Student: A methionine sits among arginines at the site on our target, a bacterial DNA-binding helix-turn-helix protein.

The target is: MEQELIFKNRIRMWRAEKRISQGELAELVGVSRQTISSIENLQFCPSARLALLICVALEKSFEEVFYFDLEQSLSNKRKTKLLLEEQKE

The starting binder, a nanobody, is: QVQLQESGGGLVQAGGSLRLSCAASGTTVSTDVWGWYRQAPGKQREWVAGIDTDGETDYADFVKGRFTISRDNAKNTVFLQMNSLKPEDTAVYYCNRLSDSESPDDDPWGKGTQVTVSS

This is the structural model for those sequences.
Amino acid sequence: MEQELIFKNRIRMWRAEKRISQGELAELVGVSRQTISSIENLQFCPSARLALLICVALEKSFEEVFYFDLEQSLSNKRKTKLLLEEQKE
Amino acid sequence: QVQLQESGGGLVQAGGSLRLSCAASGTTVSTDVWGWYRQAPGKQREWVAGIDTDGETDYADFVKGRFTISRDNAKNTVFLQMNSLKPEDTAVYYCNRLSDSESPDDDPWGKGTQVTVSS
Repeated sequence: MEQELIFKNRIRMWRAEKRISQGELAELVGVSRQTISSIENLQFCPSARLALLICVALEKSFEEVFYFDLEQSLSNKRKTKLLLEEQKE
Repeated sequence: QVQLQESGGGLVQAGGSLRLSCAASGTTVSTDVWGWYRQAPGKQREWVAGIDTDGETDYADFVKGRFTISRDNAKNTVFLQMNSLKPEDTAVYYCNRLSDSESPDDDPWGKGTQVTVSS
């Protein structure tokens, strides 16, 4: 696959539902708070194991927490294509 | 210190609409995840809806399609539009944020706003 799908999550949303902090989630899944923050901010992609632990801790299915943002991925590709077309002129 | 003031509740007929407001001071609403919660007499407080820093929203199943959470960053206010109200929606409604800090209890609950839906 030549384009990169934008992998996103709803961890912050589900922490709000349960009223738990990044630090509390980190303790539940055995990582640092900074690791949870990096995942939430899309700076680090968790391993499958860690992603599933997060889902268990939040009591959500994988698809409720993690997803590919197809609309944003396509929008970014359209913007790049338009810019390249303008440069050809 | 974060201060929260919920408003916009009242008495409304079943099928009616209300718009709740949550005015916040001591924080910027666009930088945190915000939620609406409700508590009926004799029941535990339950999550109703949330909005994240990117503006993505989610809802409890019992309100999907009827309630809409939004925010106005210029007014530093979070809203809950409640349509097609049912007697089961009768509760005190609260807003609150989820802090990223190690001390999640720093954000006390407000007094809430009463919503009463008559049949």

Tutor: All structures and binding changes here come from computer prediction rather than laboratory measurement. Mutations are always in the binder, numbered sequentially rather than by an antibody scheme.

Student: What does T28->I/E56->D do, in loops CDR1 and CDR2?

Tutor: The start has no reliable pose to read contacts from. This mutant is predicted to bind better and becomes the running best. D56 forms a salt bridge with target R10, while I28 makes no steady contact. The shorter acid may suit R10, though neither mutation is tested alone.

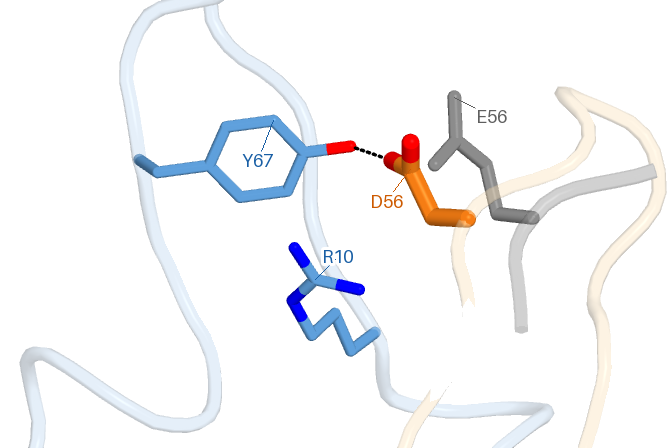
E56->D beside target R10 and Y67, with the old side chain gray, the new one orange and target residues blue. In every panel, a dashed line is a polar contact in that particular model; the text follows the consensus of the predictions, so the two can differ.

Student: And V33->Y/S101->D?

Tutor: V33 in CDR1 rests against target R12, M13 and A16, and S101 in CDR3 grazes target S21. The predicted loss is large. No dependable pose remains to explain it.

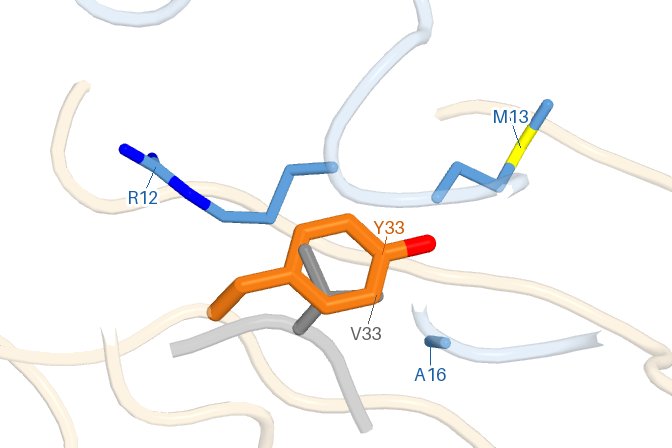
V33->Y with target R12, M13 and A16.

Student: What about V33->Y/L98->I?

Tutor: Besides that valine, this replaces CDR3's L98, which lies against target R15 and A16. The modelled interaction gets much weaker and the placement uncertain, so contacts offer no explanation.

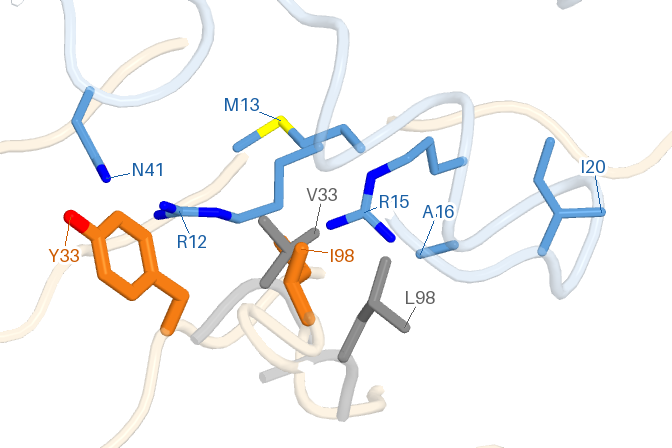
V33->Y/L98->I near target R12, M13, R15 and A16.

Student: And V33->F/D56->E?

Tutor: V33 meets the target's helix, and D56 pairs with target R10. The predicted effect is strongly negative, with no settled pose. Either the ring or the longer acid could be responsible.

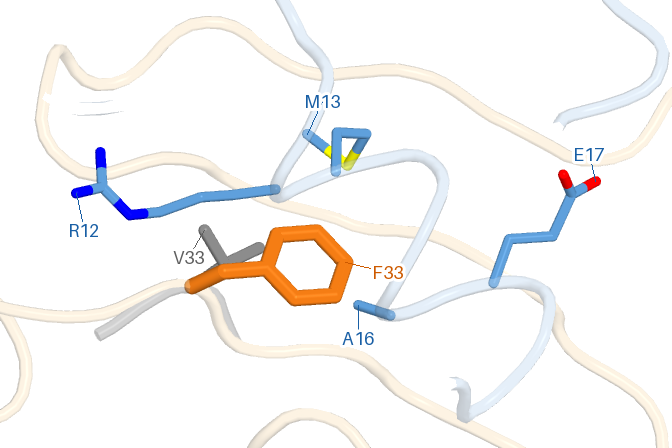
V33->F overlaid on the earlier pose, by target R12, M13, A16 and E17.

Student: How does T31->D/V33->Y fare?

Tutor: T31 only brushes target R12, which V33 also contacts. The pair is expected to hurt, and the binder has no clear placement.

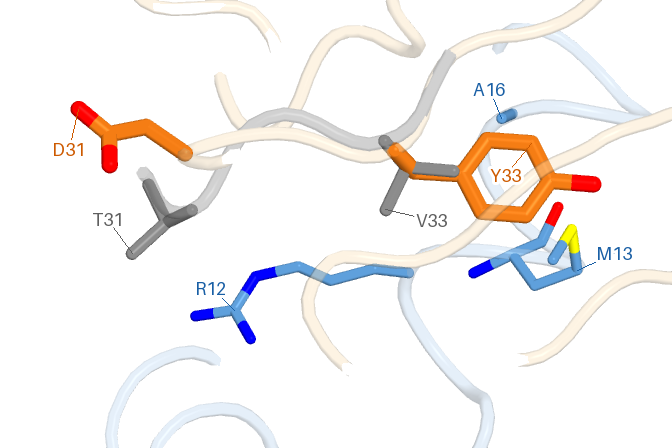
T31->D/V33->Y overlaid on the earlier pose, by target R12, M13 and A16.

Student: What of S103->T/D107->G, in CDR3?

Tutor: S103 skims target S21, and D107 makes a salt bridge with target R19. This mutant is predicted to bind worse. Its pose is uncertain, perhaps because glycine removes the charge pair and loosens the loop.

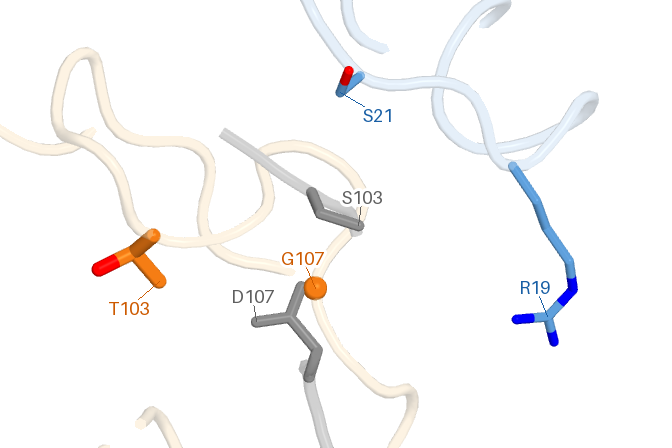
S103->T/D107->G with target R19 and S21.

Student: And V33->Y/D58->A?

Tutor: V33 sits on the helix, while CDR2's D58 pairs with target R10 and lies against target M13 and W14. This is a predicted gain, and both mutations join the running best. Y33 keeps the valine's partners, and A58 keeps the packing without the salt bridge. Binder D52 gains a salt bridge to target R12, and binder T57 a backbone hydrogen bond to target R10. Since the earlier Y33 mutants all had D58, a small, uncharged neighbor for target M13 and W14 may let the tyrosine fit.

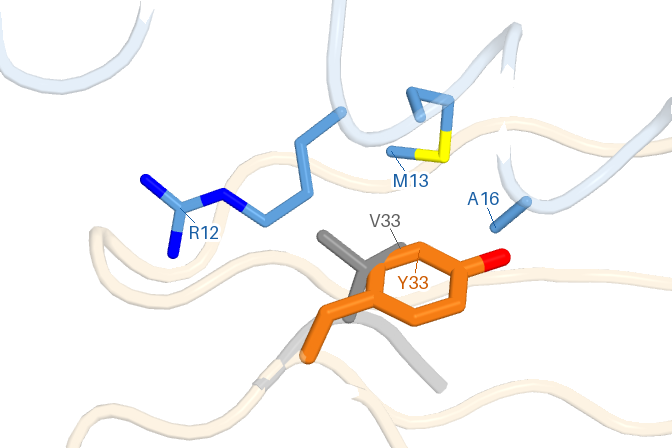
V33->Y against target R12, M13 and A16.

Student: What happens with L98->I/S101->D?

Tutor: L98 contacts target R15 and A16, and S101 now has no regular partner. The modelled interaction gets stronger, so both carry forward. I98 rests on target R12 and A16, D101 holds no steady contact, and binder D100 loses its salt bridge to target R12. The contacts don't clearly explain the gain. Both mutations appeared in losing mutants with D58, so context seems to matter.

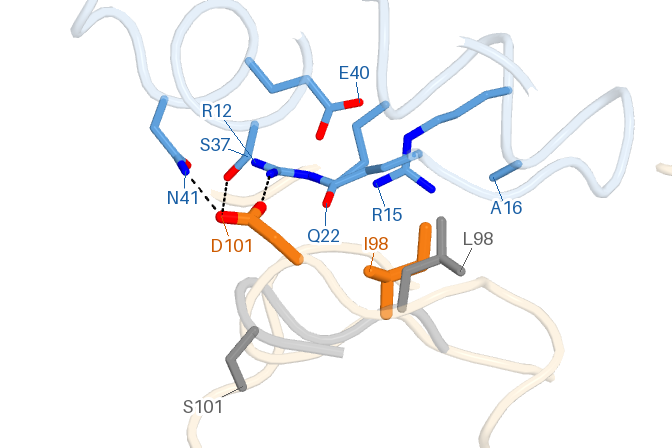
L98->I/S101->D near target R12, R15, A16 and Q22.

Student: And D54->W/T57->L, in CDR2?

Tutor: D54 forms a salt bridge with target K8, and T57 has that backbone bond to target R10. The predicted effect is negative. W54 leans on target K8 and L42, and L57 just reaches target M13. Binder D52 trades its bridge with target R12 for contact with M13, and binder D56 gains a hydrogen bond to target Y67. The new contacts probably cannot repay the lost charge pairs.

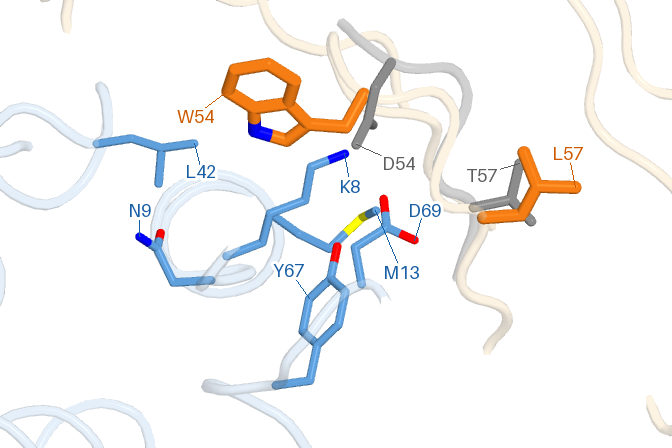
D54->W/T57->L among target K8, M13, L42 and Y67.

Student: How about D56->L/I98->D?

Tutor: D56 lies along target R10 and pairs with its charge, while I98 covers target R12 and A16. This mutant is predicted to bind far worse, without a trustworthy pose. Leucine cannot form a salt bridge, and aspartate may be costly to bury where isoleucine sat.

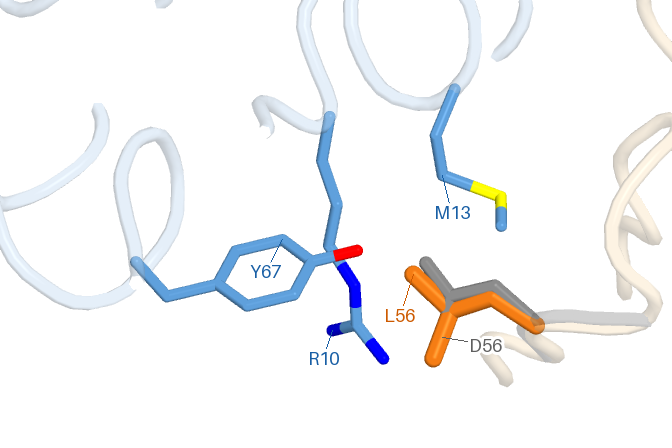
D56->L overlaid on the earlier pose, by target R10, M13 and Y67.

Student: And D101->E/E102->D?

Tutor: D101 has no steady partner, and E102 lightly touches target R15 and R33. Predicted binding is essentially unchanged, so the running best stays. E101 remains free. D102 contacts and hydrogen-bonds to target Q22 but approaches the like-charged target E40, effects that may cancel.

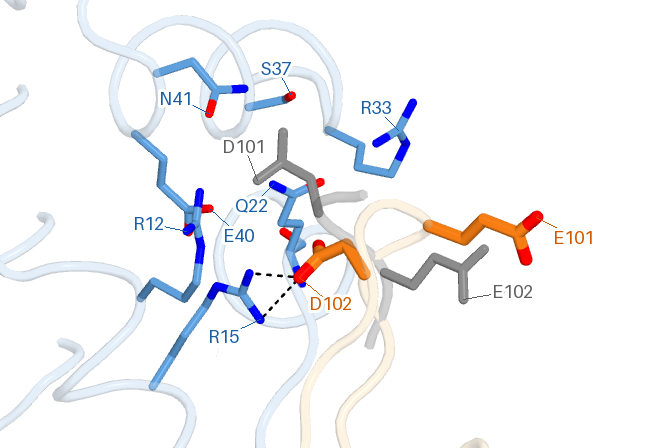
D101->E/E102->D near target R15, Q22, R33 and E40.

Student: What does D52->Y/D101->R do?

Tutor: D52 nestles against target R12 in a salt bridge, and D101 is unengaged. The pair is expected to hurt badly, leaving no reliable pose. Removing two acids and adding an arginine plausibly suits this positive surface poorly.

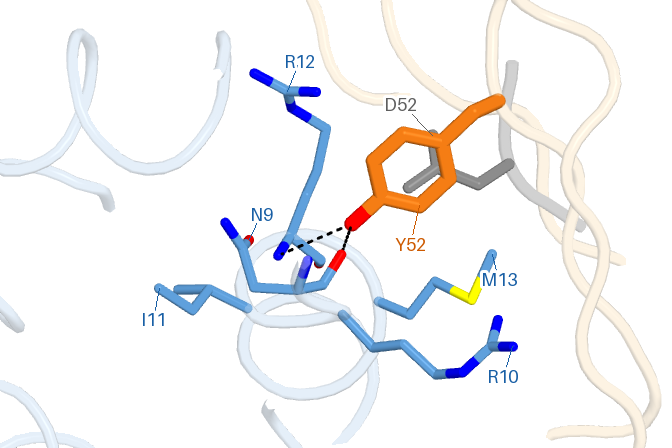
D52->Y with target R10, R12 and M13.

Student: And D32->G/D56->T?

Tutor: D32 in CDR1 lies against target R12, and D56 pairs with target R10. The modelled interaction gets far weaker and the pose doubtful. Again, losing acids beside arginines is a likely cause, though their shares cannot be separated.

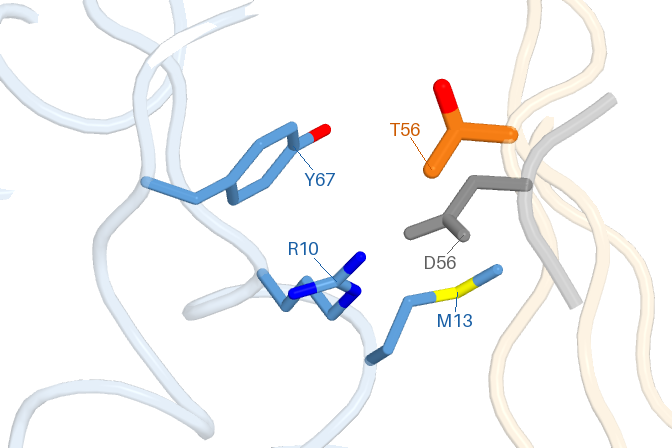
D56->T beside target R10, M13 and Y67.

Student: What about Y33->L/D52->G?

Tutor: Y33 spans target R12, M13 and A16, and D52 bridges to that same arginine. There is a large predicted loss, with no convincing placement. Shrinking both side chains may leave target R12 poorly held.

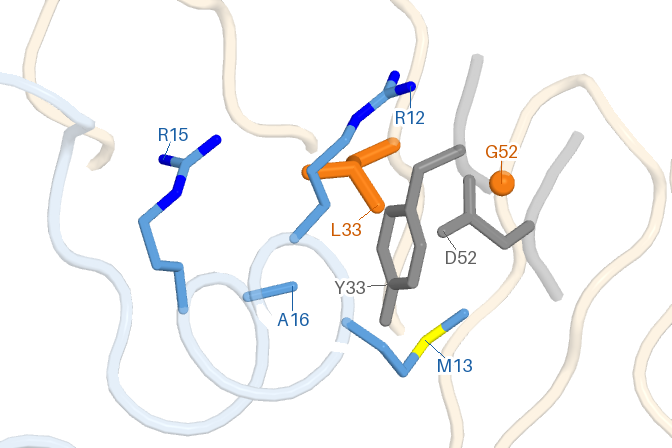
Y33->L/D52->G with target R12, M13, R15 and A16.

Student: And T31->D/Y59->W?

Tutor: Neither T31 nor CDR2's Y59 steadily touches the target. The predicted effect is positive, making this the running best. D31 stays free and W59 only grazes target W14, but the pose shifts. In the binder's framework, R45 gains a backbone hydrogen bond to target R19, and W47 settles onto target M13 and A16. Binder D32 stops packing against target R12, while binder Y33 and Y37 lose their contacts with target A16. The benefit may come indirectly from this repositioning.

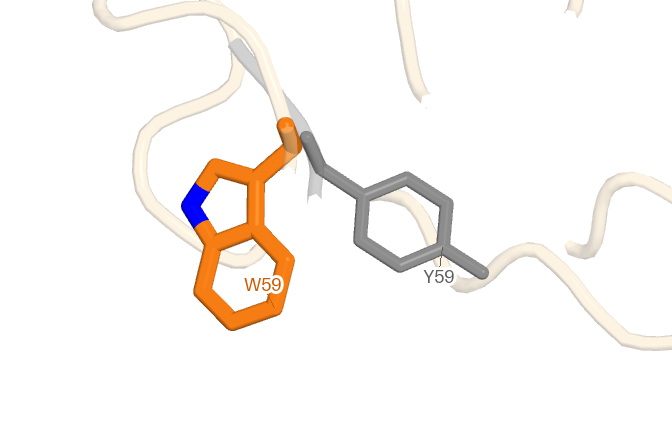
Y59->W, with no target residue near enough to draw.

Student: How does A58->D/W59->Y fare?

Tutor: A58 rests on target M13 and W14, and W59 brushes the latter. Reverting them is predicted to make binding much worse, and no clear pose survives. That fits D58 being unfavorable alongside Y33, though losing the tryptophan may contribute.

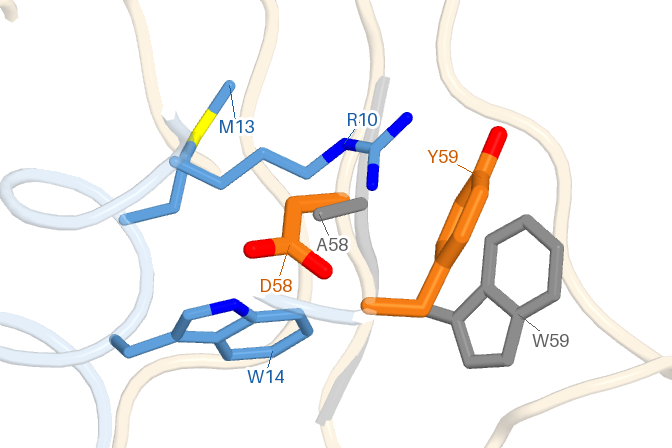
A58->D/W59->Y overlaid on the earlier pose, by target R10, M13 and W14.

Student: Which design is best overall?

Tutor: The one carrying T28->I/T31->D/V33->Y/E56->D/D58->A/Y59->W/L98->I/S101->D. It has a confidently modelled interface and is predicted to bind far better than the start.

Its sequence is: QVQLQESGGGLVQAGGSLRLSCAASGTIVSDDYWGWYRQAPGKQREWVAGIDTDGDTAWADFVKGRFTISRDNAKNTVFLQMNSLKPEDTAVYYCNRISDDESPDDDPWGKGTQVTVSS

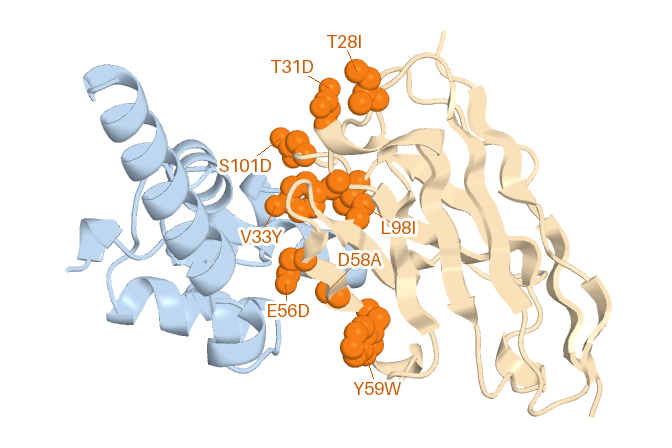
The final complex, with the target pale blue, the binder pale orange and side chains that differ from the start as orange spheres.

Student: So what does this target want from a binder?

Tutor: The predictions favor acids facing its positive residues: binder D32 at target R12, D54 at target K8 and D56 at target R10. Around target R12, M13 and W14, they favor packing from the binder's aromatic Y33 and W47, small A58 and branched I98. Binder D100 to E102 add contacts along target R15, S21 and Q22, and the framework reaches target E17 and R19.

They disfavor a ring at binder position 33 together with aspartate at 58, and mutants that strip the acid from 32, 52, 54, 56 or 107. Because the mutations come in pairs, each single-position preference remains an inference.